# Reading a Nanobody Interface on a MaoC-like Protein

The starting design was a 115-residue nanobody (VHH) modelled against the strands and adjoining loops of its target, a MaoC-like domain-containing protein from Bacillaceae. Every structure and binding outcome here came from prediction, not measurement.

Target sequence: MELPIIYISEIKENQITAYGNMAEDFNPIHFDKQAAKNAGFSERVVHGMMTMGISTKLIAPWLTNHWSIKEFESSFLHPLFIGDSLTISGEIYERTCSQVRISFKGVNQEGQVIISGKTLFER

Starting design: QLQLVESGGGLVQAGGSMRLSCAASRNTRFFYAGWHRQAPGKQRELVAKIIGDRIDYADSVKGRFTISRDNTKNTVYLQMNSLKVEDTAVYYCAANLHDDDDLYWGQGTQVTVSS

A model of the two together, with the target as the first chain:
């Protein structure tokens, strides 16, 4: 089974607002363009934890088939901004009847790595 | 250290074709590979990219340019057909590799399209 490729053509403001409310993360760099510029960013920054959550879509077929996440680790390497695209892809590097290990990366429209990580899931 | 080595640039008449190559200095797999260009006095723009099986093009080059990848040769190509004078620019390849999170850039190759 090949992993899906997750593609978001444009990160939208309403996604950031919804995530911020759910996670109770109201840091103004995510919501206020002037605050983001004052912090040295060109645009409002997408929450790192939101991009991690999106990455779990790589394993959605297994999650709907009685698999569960046992380990999930990630590093956030470059800011992602509202209006950017995000493409997440991964590779299975270990597979048994009860365990699958995946490495994955998410990149923006210019090839900068936003998130890099690994996950173990099992049944 | 990874180096990306571009080749294939030069002078071509409008309506002509040219193929650019970008070879990685070590045996590896591209995760992201893309071509950017910068014309005099303009900002650098993305022309084409490959991530996994996904390929995207700038609107200005759709139908005329084709990006491709040969992982057995560690090389990314840009086939440019029906070239126009406005395609004149320095073309840069950019890549990150499956085993490396850094984004690498080539030195650039000049493409000049004459009327």
């Amino acid at each position: 089974m090949e992993l899906p490729i997750i593609y978001i053509s444009e990160i939208k403001e309403n996604q950031i607002t919804a995530y911020g409310n759910m996670a109770e993360d109201f840091n103004p760099i995510h919501f206020d363009k002037q605050a983001a510029k004052n912090a040295g960013f060109s645009e409002r920054v997408v929450h790192g934890m939101m991009t991690m959550g999106i990455s779990t879509k790589l394993i959605a077929p297994w999650l709907t088939n009685h698999w569960s996440i046992k380990e999930f680790e990630s590093s956030f390497l470059h800011p992602l901004f509202i209006g950017d695209s995000l493409t997440i892809s991964g590779e299975i590097y270990e597979r048994t009847c009860s365990q699958v290990r995946i490495s994955f990366k998410g990149v923006n429209q210019e090839g900068q790595v936003i998130i890099s990580g690994k996950t173990l899931f099992e049944r | 250290q990874l180096q990306l080595v571009e080749s294939g640039g030069g002078l071509v008449q409008a309506g002509g074709s040219m193929r650019l190559s970008c070879a990685a200095s070590r045996n590896t797999r591209f995760f992201y590979a893309g071509w950017h260009r910068q014309a005099p006095g303009k900002q650098r723009e993305l022309v084409a990219k490959i991530i996994g099986d996904r390929i995207d093009y700038a609107d200005s080059v759709k139908g005329r340019f084709t990006i491709s990848r040969d992982n057995t040769k560690n090389t990314v190509y840009l086939q440019m057909n029906s070239l126009k004078v406005e395609d004149t620019a320095v073309y840069y390849c950019a890549a990150n590799l499956h085993d490396d999170d850094d984004l690498y850039w080539g030195q650039g190759t000049q493409v000049t399209v004459s009327s």

Numbering runs sequentially along each chain, not by an antibody scheme. In the binder's CDR1, R29 formed a salt bridge with target E91, F31 lay across the strands, and Y32 met the loop at target E110 and G111. CDR2 reached target Y7, T87 and V107. CDR3 gathered around target K105 and extended to target L77, E91, G111, Q112 and S116.

Each round mutated the parent, meaning the best design so far, and was judged against it.

## Round 1: I51→F

Binder I51, in CDR2, rested against target T87 and V107. With I51→F, the nanobody was predicted to bind less strongly, and the parent stayed. The variant could not be placed reliably, so no contacts explained the loss. A phenyl ring may have been too bulky for this spot.

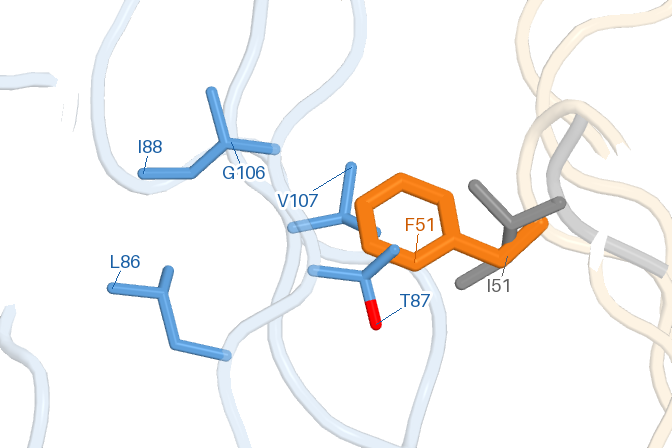
I51→F overlaid on the parent's pose, with the old side chain gray, the new one orange, and target residues including T87 and V107 blue. Dashes in these pictures mark polar contacts in a single prediction; the text counts only contacts that most of the models share.

## Round 2: N96→I

In CDR3, N96 hydrogen-bonded to the backbone of target G111. N96→I seemed to diminish predicted affinity greatly and was dropped. No dependable pose emerged. Isoleucine's side chain cannot form hydrogen bonds, so the loss of a polar anchor was a plausible cause.

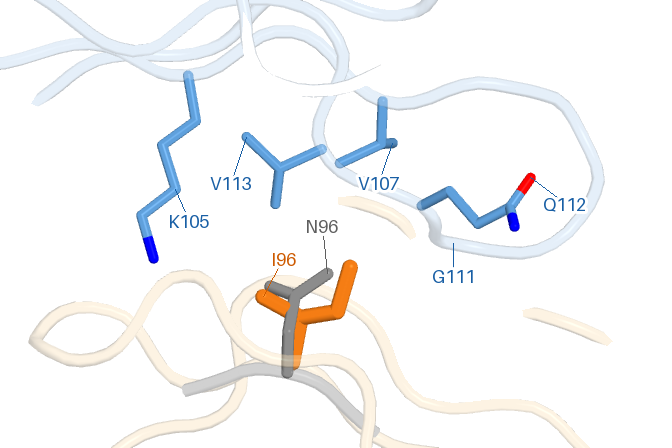
N96→I overlaid on the parent's pose, near target K105, G111 and V113.

## Round 3: G52→F/D101→W

G52 in CDR2 only grazed target I5. D101 in CDR3 touched target L77, formed a salt bridge with K105 and hydrogen-bonded to S116. Given G52→F/D101→W, the model expected much weaker binding, and neither mutation was kept. The pose was uncertain. Crowding by either ring, or the lost charge, could have been responsible.

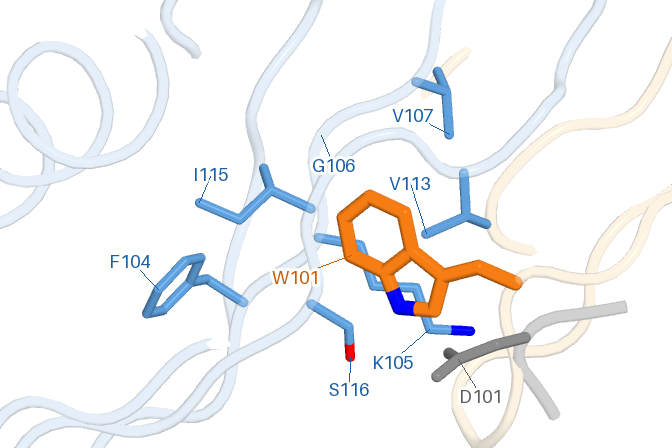
D101→W overlaid on the parent's pose, near target K105, V113 and S116.

## Round 4: Y32→F

Y32 in CDR1 leaned on target E110 and G111. For predicted binding, Y32→F was about neutral, so the parent remained. Phenylalanine met the same loop residues, suggesting that the tyrosine hydroxyl added little here.

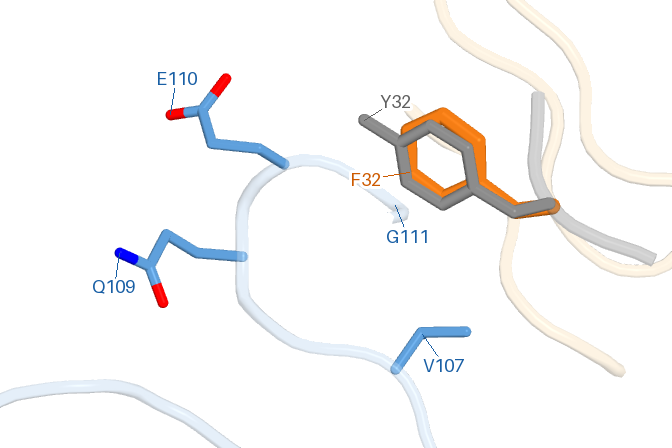
Y32→F beside target Q109, E110 and G111.

## Round 5: H98→W

H98 in CDR3 lay against target E91 and hydrogen-bonded to it. Once mutated by H98→W, the binder was predicted to bind more strongly, and it became the parent. Tryptophan spread over target G90, E91 and K105. Its broader ring probably covered enough strand surface to outweigh losing both the histidine's hydrogen bond and the one from binder R54 to target Y7.

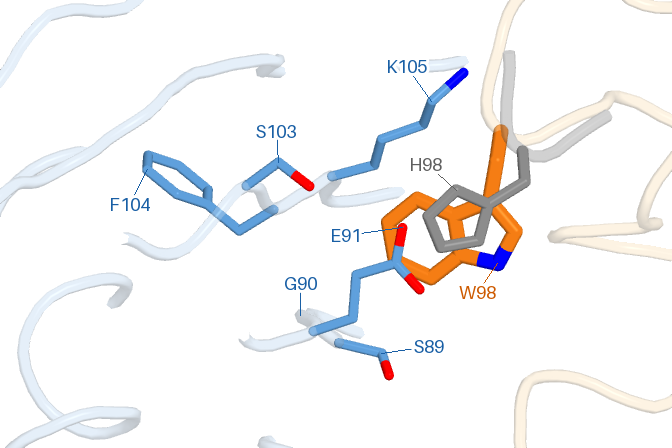
H98→W among target S89, G90, E91 and K105.

## Round 6: Y32→R/D101→S

Binder Y32 contacted target E110 and G111, while binder D101 now touched target L77 and V113 and paired with K105. Y32→R/D101→S appeared to lower computed affinity and was set aside. Of those partners, R32 kept only G111 and S101 only V113. Binder L97 also lost its backbone hydrogen bond to target K105. The missing salt bridge was a reasonable suspect, but this round alone could not separate the mutations.

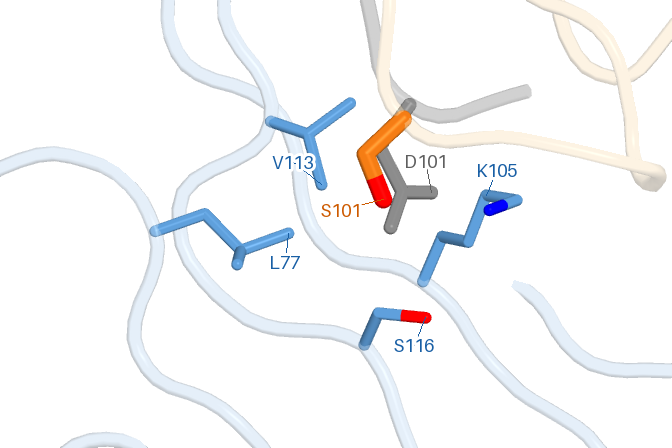
D101→S with target L77, K105, V113 and S116.

## Round 7: N96→L

Binder N96 still held its hydrogen bond to the backbone of target G111. Given N96→L, expected binding fell sharply, and asparagine stayed. Leucine settled against target K105 and V113, while binder D101 lost touch with V113. Together with the isoleucine result, this suggested that hydrophobic contact could not replace the amide's hydrogen bonding.

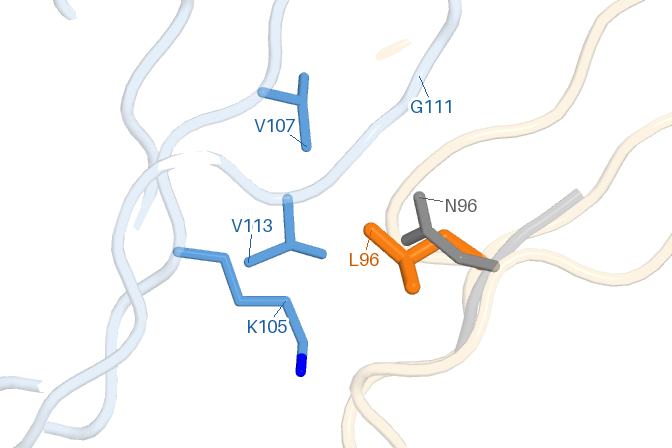
N96→L amid target K105, V107, G111 and V113.

## Round 8: F31→M/D53→S

F31 in CDR1 covered target S89, K105 and V107, whereas D53 in CDR2 merely brushed target I5. F31→M/D53→S was detrimental to modelled binding and was discarded. Methionine retained K105 and V107 but not S89, which binder W98 now reached. S53 remained peripheral, and binder D101 lost target V113. A flexible chain may have filled the site less well than a flat ring, although neither mutation was tested alone.

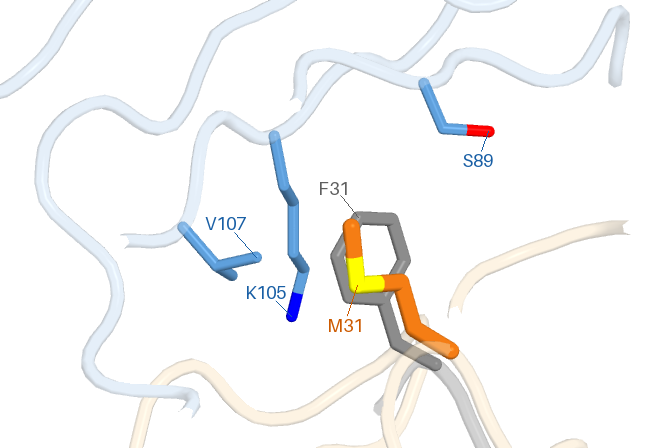
F31→M facing target S89, K105 and V107.

## Round 9: L97→V

L97 in CDR3 hydrogen-bonded to target K105 through its backbone. With L97→V, the nanobody was expected to bind about as strongly, and the parent was retained. The bond persisted, and binder W98 gained contact with target S103. A main-chain interaction presumably depended little on which aliphatic side chain was attached.

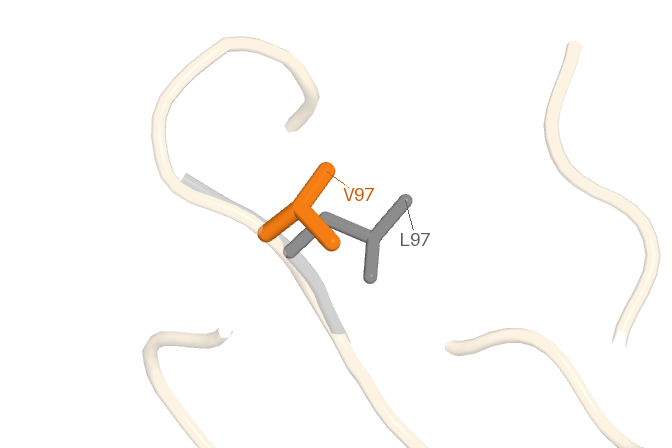
L97→V, with no target residue near enough to be drawn.

## Round 10: K49→L

K49 in CDR2 made only glancing contact with target S85 and Q109. K49→L seemed to leave predicted affinity intact and was not adopted. Leucine skimmed Q109, binder H36 met target E110, and binder R54 regained its hydrogen bond to target Y7. The lysine's charge apparently mattered little in this parent.

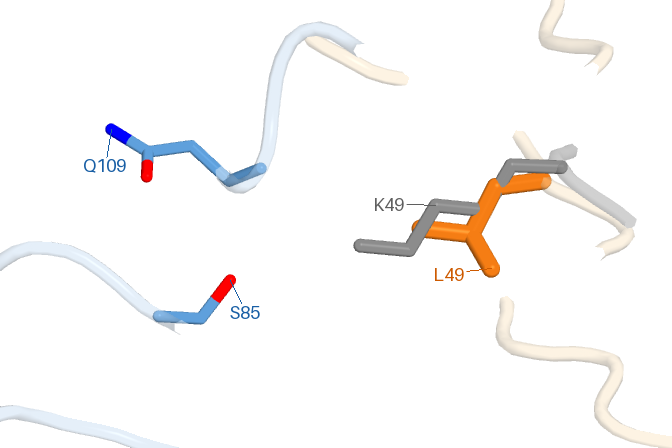
K49→L near target S85 and Q109.

## Round 11: Y32→R

Binder Y32 still sat against target E110 and G111. Given Y32→R alone, the model expected essentially unaltered binding, and tyrosine stayed. Arginine touched only G111, and binder L97 again lost its backbone bond to target K105. Because the same parent tolerated these changes here, the decline in round 6 probably arose from D101→S, alone or in combination.

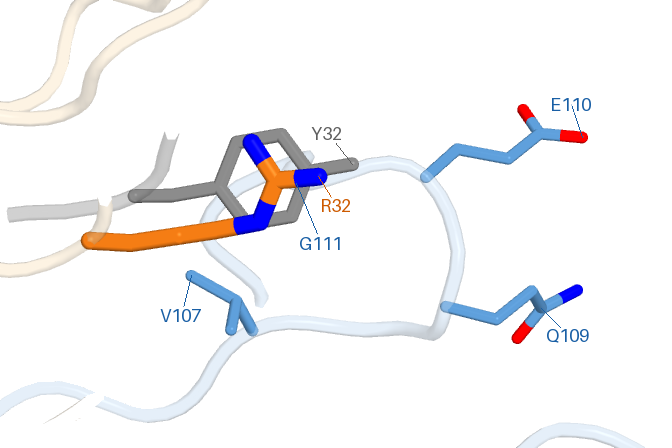
Y32→R alongside target Q109, E110 and G111.

## Round 12: F31→W/K49→T

Binder F31 spanned target S89, K105 and V107, and binder K49 lay just within reach of target S85 and Q109. For computed binding, F31→W/K49→T was harmful, so the parent stood. Tryptophan hydrogen-bonded to target S89 and contacted S89, G90, F104 and K105, but left V107. Threonine scarcely reached Q109. Since position 49 had tolerated leucine, the larger ring was the likelier cause, though it was not isolated.

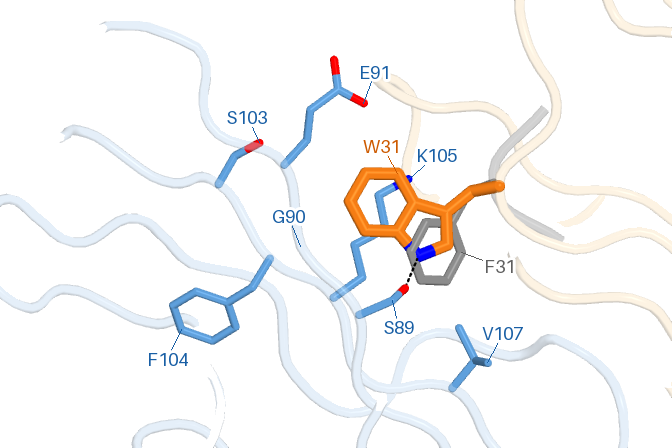
F31→W with target S89, G90, F104, K105 and V107.

## Round 13: W98→N

Binder W98 lay over target G90, E91 and K105. After W98→N, the nanobody was predicted to bind far less strongly, and tryptophan was kept. Asparagine offered only a hydrogen bond to E91. Histidine had made such a bond too, so the series suggested that broad surface coverage mattered more here than polar pairing.

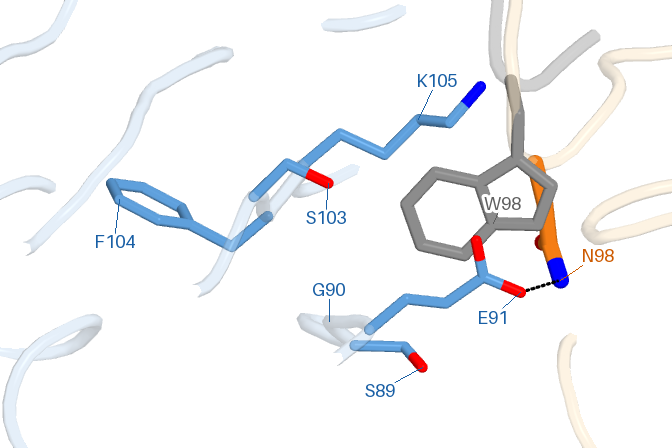
W98→N beside target G90, E91 and K105.

## Round 14: G52→L

Binder G52, lacking a side chain, hardly reached target I5. G52→L appeared to enhance modelled affinity and was carried forward. Leucine nestled against I5, plausibly adding a useful hydrophobic contact.

Other changes may also have contributed. Binder Y32 and K49 gained hydrogen bonds to the backbones of target E110 and Q109, respectively. Binder N96 switched its hydrogen bond from target G111 to K105, and binder D101 lost its salt bridge.

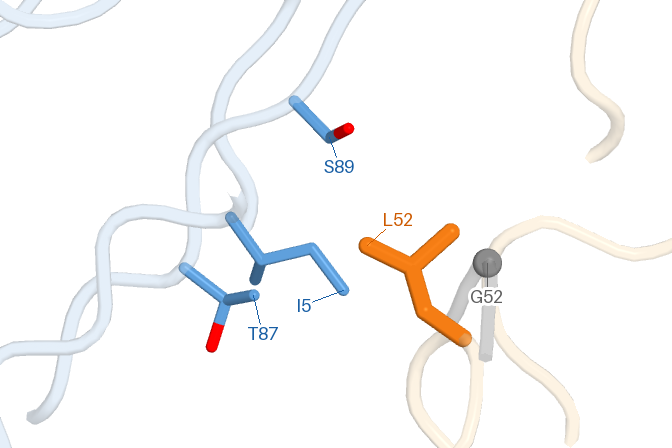
G52→L near target I5, T87 and S89.

## Round 15: F31→Y

In the new parent, F31 still covered target S89, K105 and V107. Given F31→Y, the model expected diminished binding, and phenylalanine remained. Tyrosine kept those contacts and added hydrogen bonds to the target backbone at T87, S89 and K105. Binder L52 reached target S89, and the backbone of binder W98 bonded to target K105, while binder L103 lost target Q112. These contacts did not readily explain the decline. Burying a hydroxyl may have cost more than its bonds repaid.

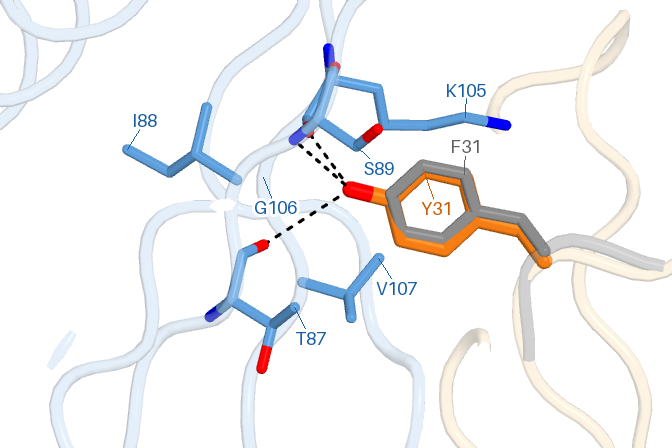
F31→Y among target T87, S89, K105 and V107.

## Round 16: T28→V/Y32→F

In CDR1, T28 had no persistent target contact, while Y32 touched target E110 and G111 and bonded to the E110 backbone. T28→V/Y32→F was beneficial for predicted binding, and the variant became the parent. V28 likewise found no steady partner, and F32 kept the loop contacts without the hydrogen bond. Binder D101 recovered its salt bridge with target K105, while binder L103 lost target Q112. An indirect effect on loop shape was possible, but neither mutation was isolated in this parent.

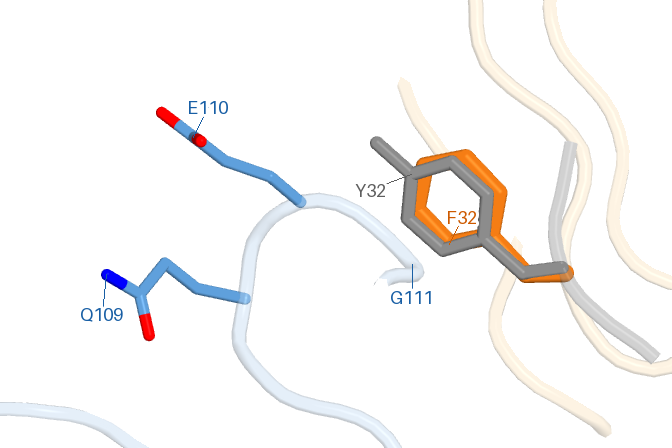
Y32→F next to target Q109, E110 and G111.

## Round 17: R54→F

R54 in CDR2 rested on target Y7. With R54→F, the nanobody was predicted to bind much less strongly, and the mutation was rejected. The pose shifted, leaving F54 without a stable partner. Binder K49, I51 and L52 lost their respective contacts with target Q109, V107 and I5. The long, charged arginine may have helped keep CDR2 in register.

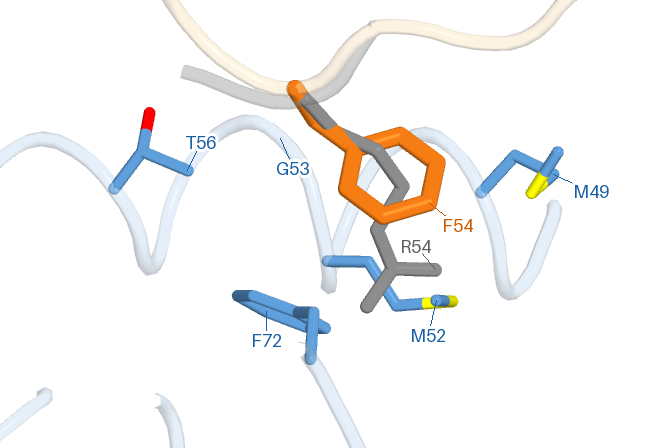
R54→F with the parent overlaid on the variant's pose, near target M49, M52, T56 and F72.

## What the target wants from a binder

The best design came from round 16 and carried T28→V/Y32→F/G52→L/H98→W. Its predicted binding was far better than that of the start, and its interface was modelled with confidence.

Final design: QLQLVESGGGLVQAGGSMRLSCAASRNVRFFFAGWHRQAPGKQRELVAKIILDRIDYADSVKGRFTISRDNTKNTVYLQMNSLKVEDTAVYYCAANLWDDDDLYWGQGTQVTVSS

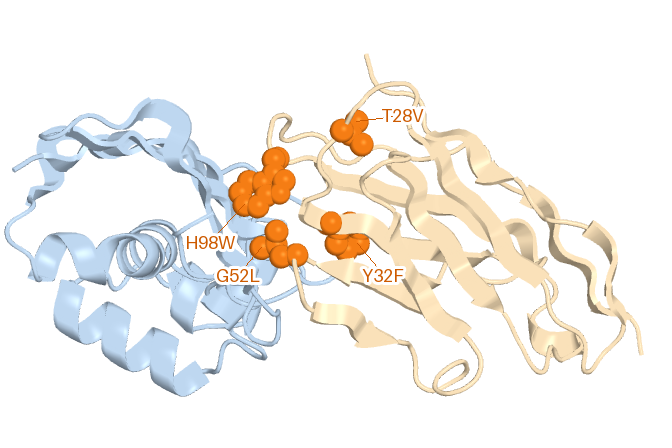
The final complex, with the target pale blue, the binder pale orange and side chains that differ from the start as orange spheres.

The predictions favored aromatic cover of the target's strands: phenylalanine at binder position 31, over S89, K105 and V107, and tryptophan at 98, over S89, G90 and E91. In CDR2 they favored isoleucine at 51 against target T87 and V107, leucine at 52 against target I5, and arginine at 54 beside target Y7. Around target K105 they preferred polar partners, namely asparagine at binder position 96 and probably aspartate at 101. Binder R29 paired with target E91 but was never varied.

Binder positions 32, 49 and 97 tolerated the single substitutions tried, and valine at 28 with phenylalanine at 32 was favored as a pair. The predictions argued against aliphatic residues at 96, a small polar residue at 98, and phenylalanine at 51 or 54. At 31 they disfavored tyrosine and, less certainly, methionine and tryptophan. Extra hydrogen bonds alone did not ensure better predicted binding.